Student: The target is a STAS-like domain-containing protein from Phenylobacterium glaciei: MTLAAQMARTVTIDIAKDFSAEPFGRYAAHGPASGEVFRARLERYIRDGSHVLVDIDGVTGLSSSFLDEAFAGLVRHGVLSAADFWNVISIKSERDPSYIDDVEVYVSEAAPN

The starting minibinder is: MKEKFKLAKKLFEELSEEDIQRVVEIFYEYYDPVDKMSPEQLRALFAEVRERLGNSKKLQKVLIMFFYYAFGDNPELEEVYDSIFDSLN

Structure prediction before any mutation:
């Protein structure tokens, strides 16, 4: 399978419907709806060669810890480079676009200096 | 599976820190390979893990919940998770 054919695949995750309506915490030890557990799902799709659209409009009150672990954690753990992050991940957050700004900051901060 | 998640979420809230660490350690160990397992391999994994969880039905149910949150969008594996969860009642 060519790289181009793999990059044509897009998976959409509606976080409220497909993961949890009440995401909580950073680590798996905080619970199954934590950023670390959500990152595991993202890692699977990314390693399968998919682009991932994450729709977070269905949830409220996403913590900085959740967002940082779920998204910037991909960079810290070497799943994606910071340069490639937005080429692979898209976030739909129309009700609160500031979540996208937050993720950008966290991803930027996760990049090695 | 939503009704099972409500029960398992309640069970998670009752766990000691030690039991949480036992479940989470196994989750970390296997979440990469679980994604690539056949249904047969997944059943074998849960048979192996049962003893590591002290044969606790509670801890096994909580572990299934973690895998379901991470990988529950695969319908073939979902059927295995449901089957194993039901066997623990």
């Amino acid at each position: 399978m060519t790289l181009a054919a793999q990059m044509a695949r897009t998976v959409t995750i509606d976080i409220a419907k497909d993961f949890s309506a009440e995401p909580f915490g950073r680590y798996a030890a905080h619970g199954p709806a934590s950023g670390e557990v959500f990152r595991a799902r993202l890692e699977r799709y990314i390693r399968d060669g998919s682009h991932v659209l994450v729709d977070i409009d269905g949830v409220t009150g996403l913590s900085s810890s959740f967002l940082d672990e779920a998204f910037a954690g991909l960079v810290r753990h070497g799943v994606l480079s910071a340069a490639d992050f937005w080429n692979v991940i898209s976030i739909k957050s129309e009700r609160d676009p500031s979540y996208i700004d937050d993720v950008e900051v966290y991803v930027s901060e996760a990049a090695p200096n | 599976m939503k009704e099972k998640f409500k029960l398992a979420k309640k069970l998670f809230e009752e766990l000691s820190e030690e039991d949480i660490q036992r479940v989470v350690e196994i989750f970390y160990e296997y979440y990469d390979p679980v994604d690539k397992m056949s249904p047969e391999q997944l059943r074998a994994l849960f048979a192996e893990v049962r003893e590591r969880l002290g044969n606790s039905k509670k801890l096994q149910k909580v572990l299934i919940m973690f895998f379901y949150y991470a990988f529950g969008d695969n319908p073939e594996l979902e059927e295995v998770y449901d089957s194993i969860f039901d066997s623990l009642n």

All structures and outcomes here are computed, and none is confirmed by experiment.

The first variant makes the binder swaps D32Q and F66Y. D32, in helix 2, forms a salt bridge with target R47, while F66, in helix 4, lies against target A28, G31, P32 and V37. What happens?

Tutor: The pair is predicted to stabilize the complex and becomes the reference, the design that later swaps build on and are compared with. Q32 only grazes target E43 and R47. Y66 keeps the ring's contacts and adds a hydrogen bond to the backbone of target A28, which may explain the gain. Binder F12 also reaches target P32.

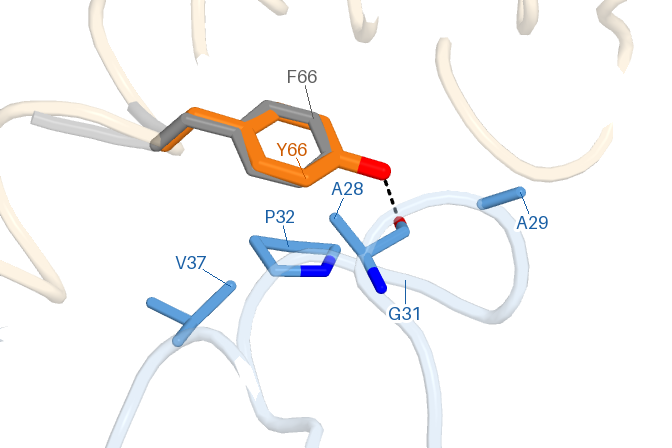
F66Y beside target A28, A29, G31, P32 and V37, with the old side chain gray, the new one orange and target residues blue. Each close-up shows one of several predicted models, with close polar atoms joined by dashes; the text follows the consensus of the predictions, so the two can differ.

Student: What about G72E and D73F, in the loop after helix 4? G72 brushes target R41, while D73 pairs with target R44 and hydrogen-bonds to Y45.

Tutor: They are strongly disfavored by the calculation. E72 takes over the bond to Y45, but F73 hardly reaches R41, and binder Y31 trades its bond to target E43 for one to the A40 backbone. Losing the aspartate's salt bridge probably contributes.

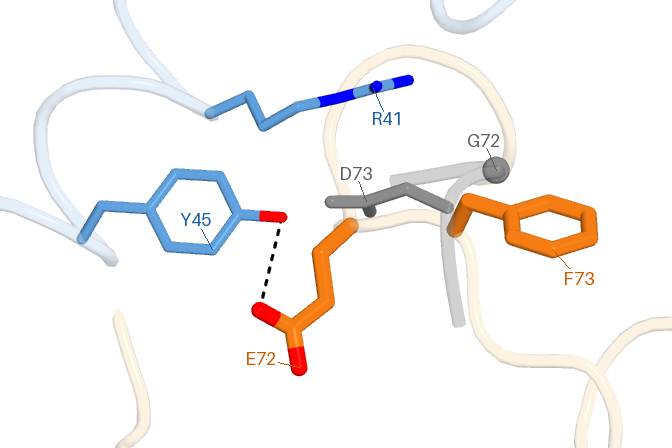
G72E and D73F near target R41 and Y45, with the old binder laid onto the new pose.

Student: Next come F12W, Y28L and D35A. F12, in helix 1, touches target H30, G31 and P32. In helix 2, Y28 contacts target A28 and hydrogen-bonds to E36, and D35 forms a salt bridge with target R44.

Tutor: This set is computed to be highly favorable and becomes the reference. W12 rests on H30 and G31, L28 on E36, and A35 on R44, while binder Q32 gains a hydrogen bond to target E43. The larger ring may cover the target better, and alanine removes a charge that starts out near target D48, but the credit cannot be divided.

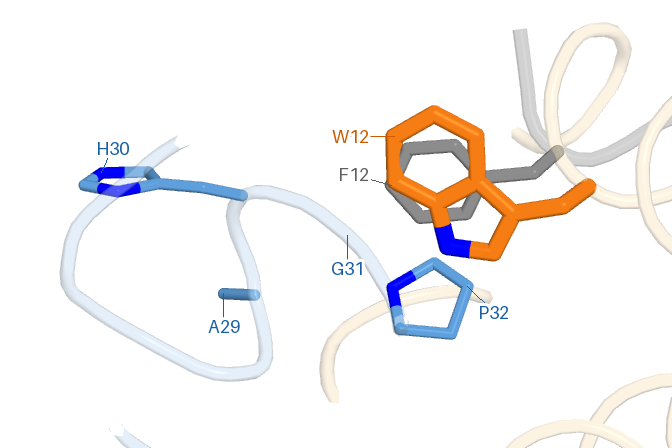
F12W with target A29, H30, G31 and P32.

Student: How do Q21F, Y31N and F71L fare? In helix 2, Q21 skims target A29, and Y31 lies on target A40 and hydrogen-bonds to E43. F71, in helix 4, covers target A40 and R44.

Tutor: They are predicted to be very harmful, so the reference stands. No reliable binding arrangement emerges. Perhaps the smaller residues cannot replace the aromatic rings against the target helix.

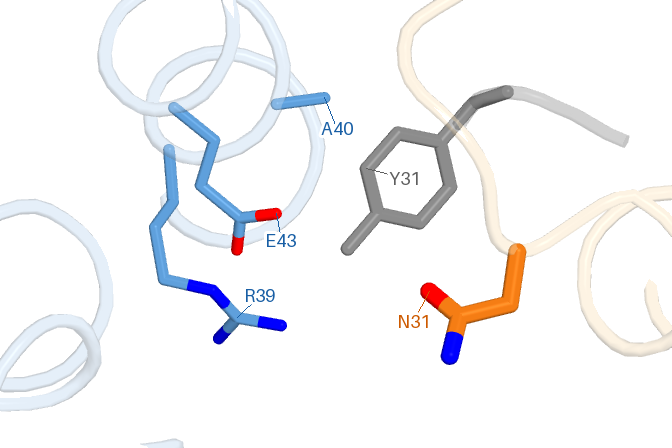
Y31N near target R39, A40 and E43, with the variant laid onto the reference pose.

Student: And I20L, F27L and Q32E, all in helix 2? I20 touches target A29, F27 sits against target V37, and Q32 bonds to target E43.

Tutor: The calculation strongly disfavors them. L20 still meets A29, and E32 gains a salt bridge with target R47, but L27 only skims target A28 and V37. The new charge pair apparently cannot offset looser hydrophobic packing.

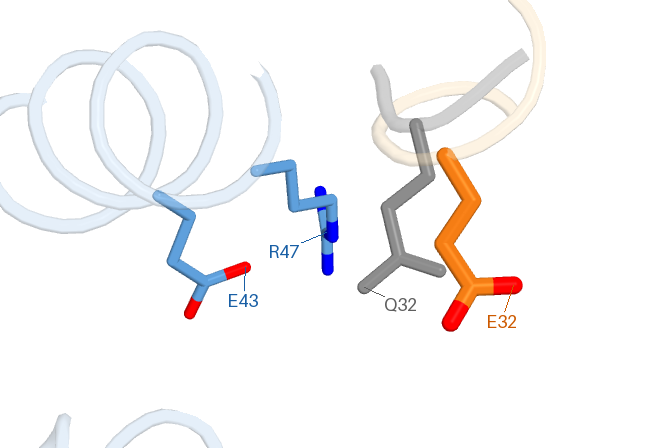
Q32E with target E43 and R47.

Student: Suppose F27L comes with Y31K instead, replacing the rings that meet target V37, A40 and E43.

Tutor: That is predicted to destabilize the complex greatly. K31 forms a salt bridge with E43 but gives up the tyrosine's packing, and L27 scarcely reaches V37. Binder A70 also loses its backbone hydrogen bond to target R41. Again, charge seems a poor substitute for a fitted ring.

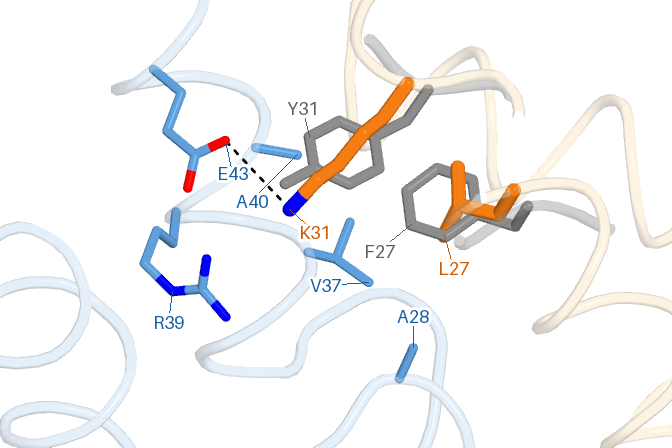
Y31K and F27L with target A28, V37, R39, A40 and E43.

Student: What of I20V, L28F and A70L? I20 contacts target A29, L28 contacts target E36, and A70, in helix 4, makes that backbone bond to R41.

Tutor: The combination is computed to be very unfavorable. V20 retains A29, and F28 touches target A28 and E36. L70 meets target A40, but its bond to R41 is gone, as is binder Q32's to target E43. The bulkier leucine may wedge the helices apart.

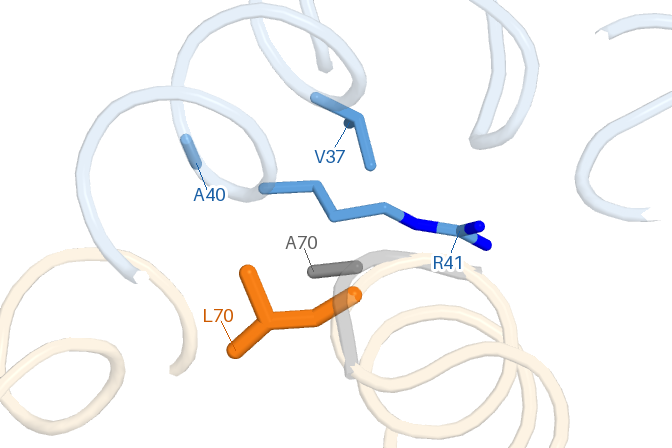
A70L with target V37, A40 and R41.

Student: Consider Y66F, Y69F and D73E. Y66 bonds to the target A28 backbone. Y69, also in helix 4, touches target F19, P32 and A33, with a backbone bond to R41. D73 engages target R41, R44 and Y45.

Tutor: These are predicted to be harmful, though less so than the previous variant. Both phenylalanines preserve the packing, but F66 lacks the hydroxyl that bonds to A28. E73 moves its salt bridge from R44 to R41 and approaches target D18. The missing bond or repulsion between the acids could be responsible.

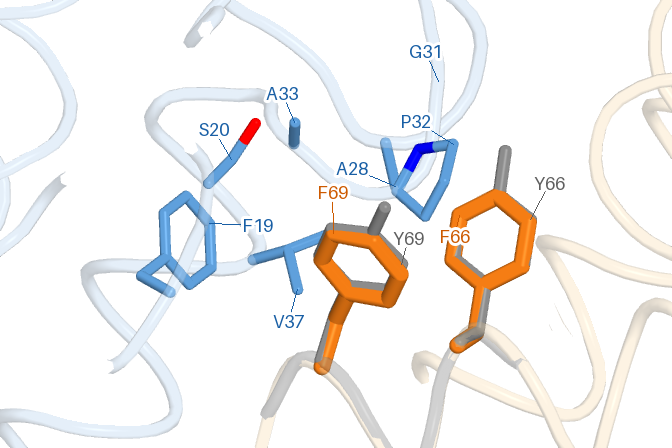
Y69F and Y66F with target F19, A28, P32, A33 and V37.

Student: What happens with F27N, Y31K and Q32I? F27 meets target V37, Y31 covers target A40, and both Y31 and Q32 bond to target E43.

Tutor: They are heavily disfavored by the calculation, and the binder's placement becomes uncertain. A small, polar asparagine is probably a poor partner for valine, and isoleucine's side chain cannot hydrogen-bond.

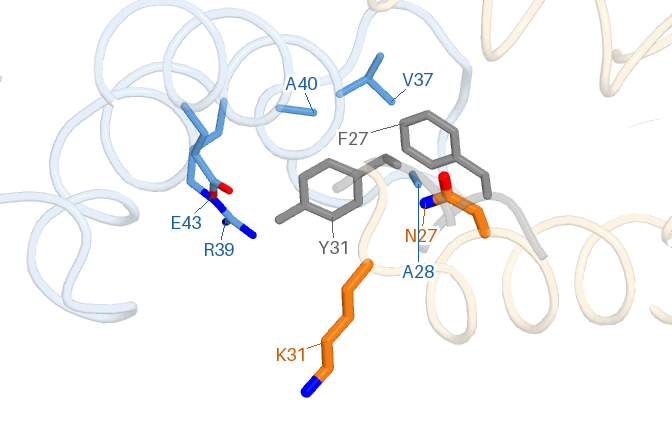
Y31K and F27N near target V37, A40 and E43, with the variant overlaid on the reference pose.

Student: Now take Y31K, A70R and F71E, where the old residues contact target A40, R41, E43 and R44.

Tutor: A large destabilization of the complex is predicted, with no dependable pose. Although that target helix carries many charges, the rings likely use its nonpolar surfaces, including the arginine stems, where burying charged groups is costly.

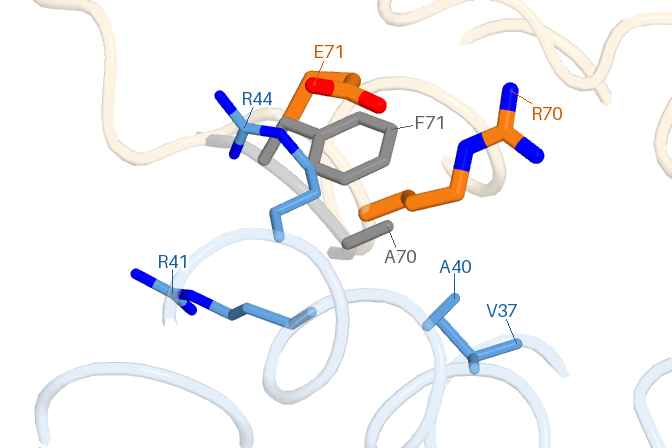
A70R and F71E with target V37, A40, R41 and R44.

Student: How about I20L, F27I and Y69R? I20 touches target A29, F27 touches target V37, and Y69 nestles against target F19, P32 and A33.

Tutor: This variant is computed to be highly unfavorable. Its contacts cannot be read with confidence, but arginine plausibly suits that nonpolar patch poorly, and the ring at binder position 27 is lost too.

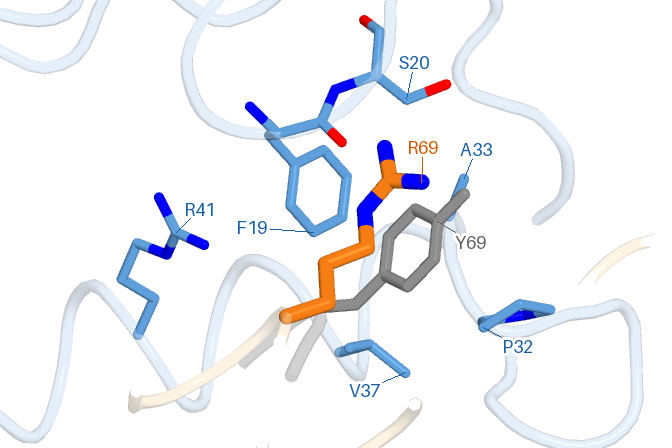
Y69R near target F19, P32, A33 and R41, with the variant placed on the reference pose.

Student: And Y66L, Y69L and D73Y? The tyrosines flank target P32, and D73 bonds to target R44 and Y45.

Tutor: Together they are predicted to do substantial harm. L66 keeps only P32, L69 loses target A33, and Y73 finds no lasting partner. Binder W12 also slips off target H30. Leucine seems too small to fill the rings' space, and tyrosine lacks the aspartate's charge.

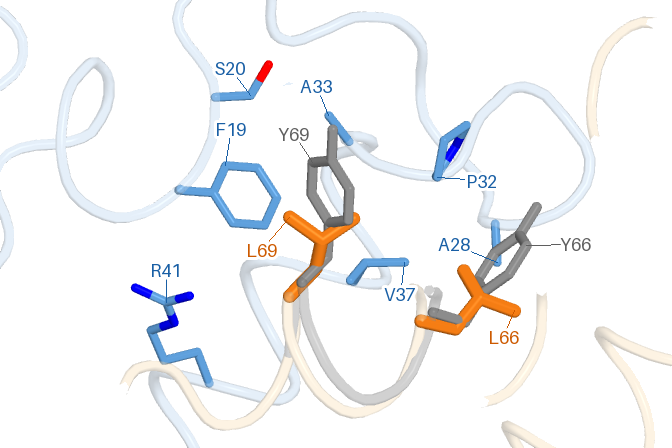
Y69L and Y66L with target F19, A28, P32, A33 and V37.

Student: What follows from Y31E, Q32F and D73K? Y31 and Q32 bond to target E43, while D73 sits among target R41, R44 and Y45.

Tutor: The calculation disfavors this by a wide margin, and the binder shifts. E31 makes no consistent contact, F32 leans on E43, and K73 bonds to the backbone of target K17. An acid facing E43 and a base facing the arginines probably both meet repulsion.

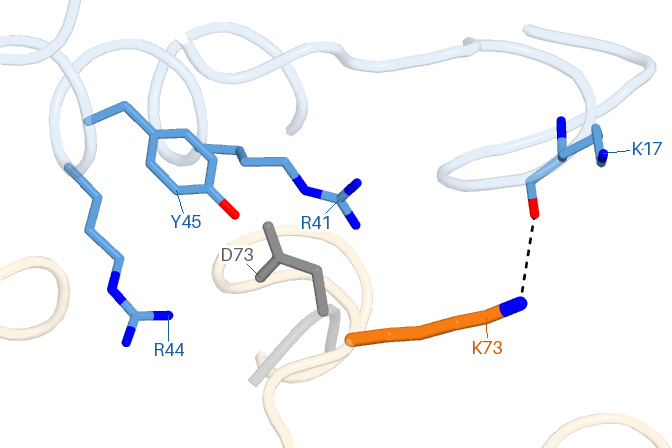
D73K with target K17, R41, R44 and Y45.

Student: Next are K9Y in helix 1, R43K in helix 3 and N74D in the loop. None of these binder residues holds a persistent target contact in the reference.

Tutor: The set is predicted to be helpful and becomes the reference. Y9 settles against target P32, D74 forms a salt bridge with target R44, and binder D73 now pairs with target R41. K43 has no regular partner, so the added ring and acid are the likelier contributors.

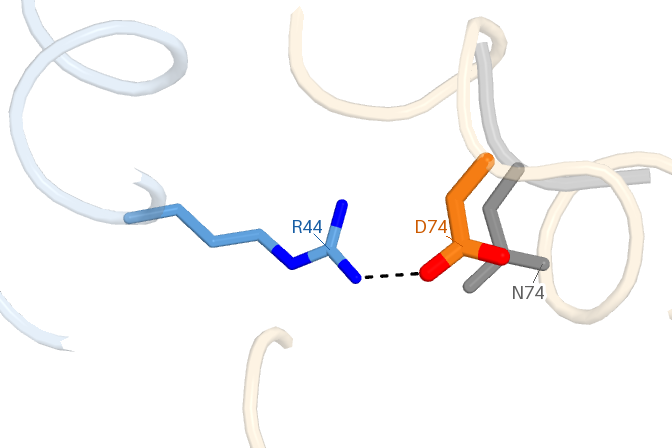
N74D with target R44.

Student: What about Q21Y, F27E and D73T? Q21 grazes target A29, F27 rests on target V37, and D73 bonds to target R41 and Y45.

Tutor: They are predicted to destabilize the complex severely, leaving no trustworthy pose. Putting a charge against valine while removing one beside arginine is a plausible cause.

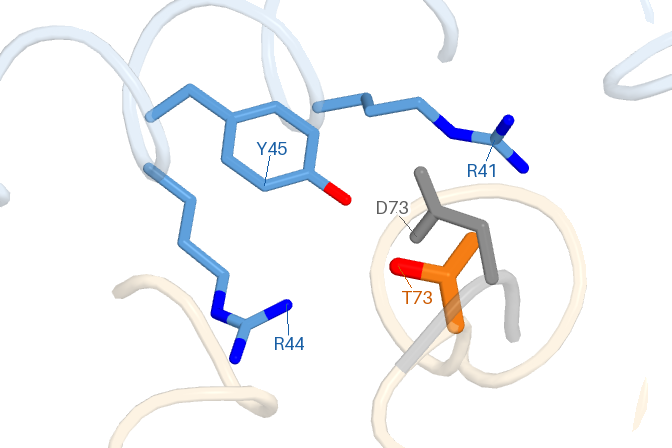
D73T near target R41, R44 and Y45, with the variant laid onto the reference pose.

Student: And L28Y, A70Q and F71V? L28 touches target E36, A70 bonds to target R41, and F71 spans target A40, R41 and R44.

Tutor: The result is computed to be very unfavorable, and the binding geometry is unresolved. The starting binder accommodates tyrosine at 28, so crowding at 70 or lost packing at 71 is more suspect.

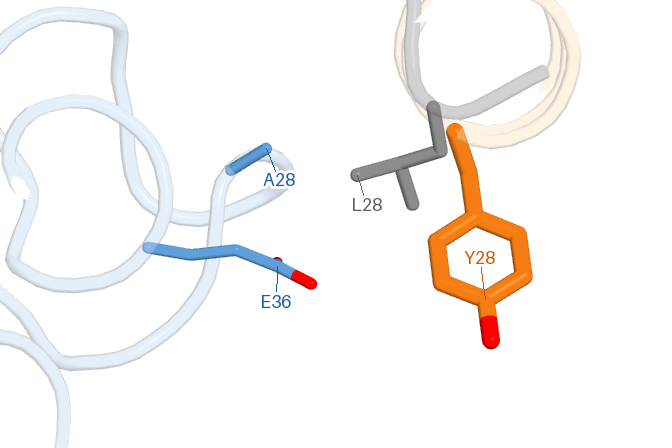
L28Y near target A28 and E36, with the variant overlaid on the reference pose.

Student: How does F27L do alongside L77R? F27 contacts target V37, and L77, in helix 5, lightly brushes target R44.

Tutor: This pair is strongly disfavored by the calculation. L27 again makes only glancing contact, R77 brings a positive charge near R44, and binder A70 loses its bond to target R41. Looser packing and repulsion may both contribute.

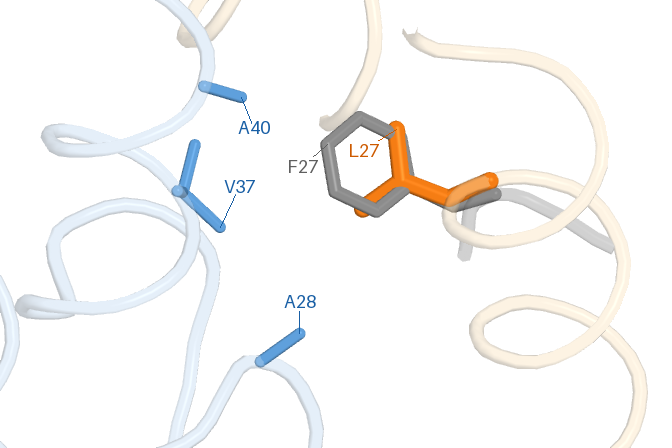
F27L with target A28, V37 and A40.

Student: Which design comes out best overall?

Tutor: The one carrying K9Y, F12W, Y28L, D32Q, D35A, R43K, F66Y and N74D. It is strongly favored over the start by the calculation, and its interface is predicted with confidence: MKEKFKLAYKLWEELSEEDIQRVVEIFLEYYQPVAKMSPEQLKALFAEVRERLGNSKKLQKVLIMYFYYAFGDDPELEEVYDSIFDSLN

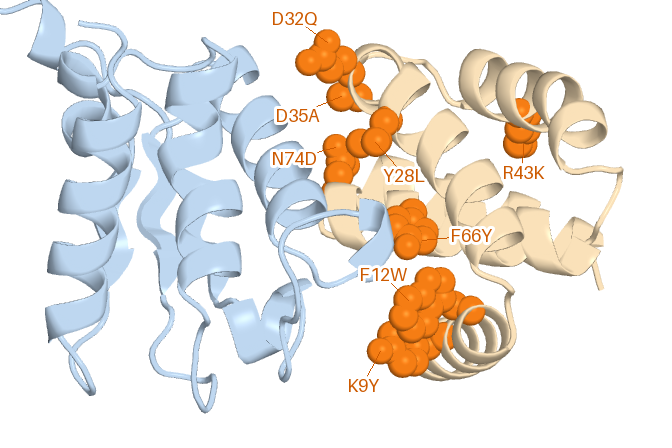
The final complex, with the target pale blue, the binder pale orange and side chains that differ from the start as orange spheres.

Student: So what does this target want from a binder?

Tutor: The swaps come in groups, so individual preferences are inferences. The predictions favor aromatic rings around target H30 to A33, supplied by binder Y9, W12, Y66 and Y69, with the Y66 hydroxyl reaching the target A28 backbone. Along the target helix from V37 to R44, they favor the rings of binder F27, Y31 and F71, with a small alanine at 70. In the binder loop, they favor aspartates at 73 and 74, facing target R41 and R44.

They disfavor variants that replace those helix-facing rings, Y66 or Y69 with smaller or charged residues, even when a new salt bridge appears. They also argue against adding bulk at binder position 70, removing the acid at 73, or placing positive charge beside the target's arginines.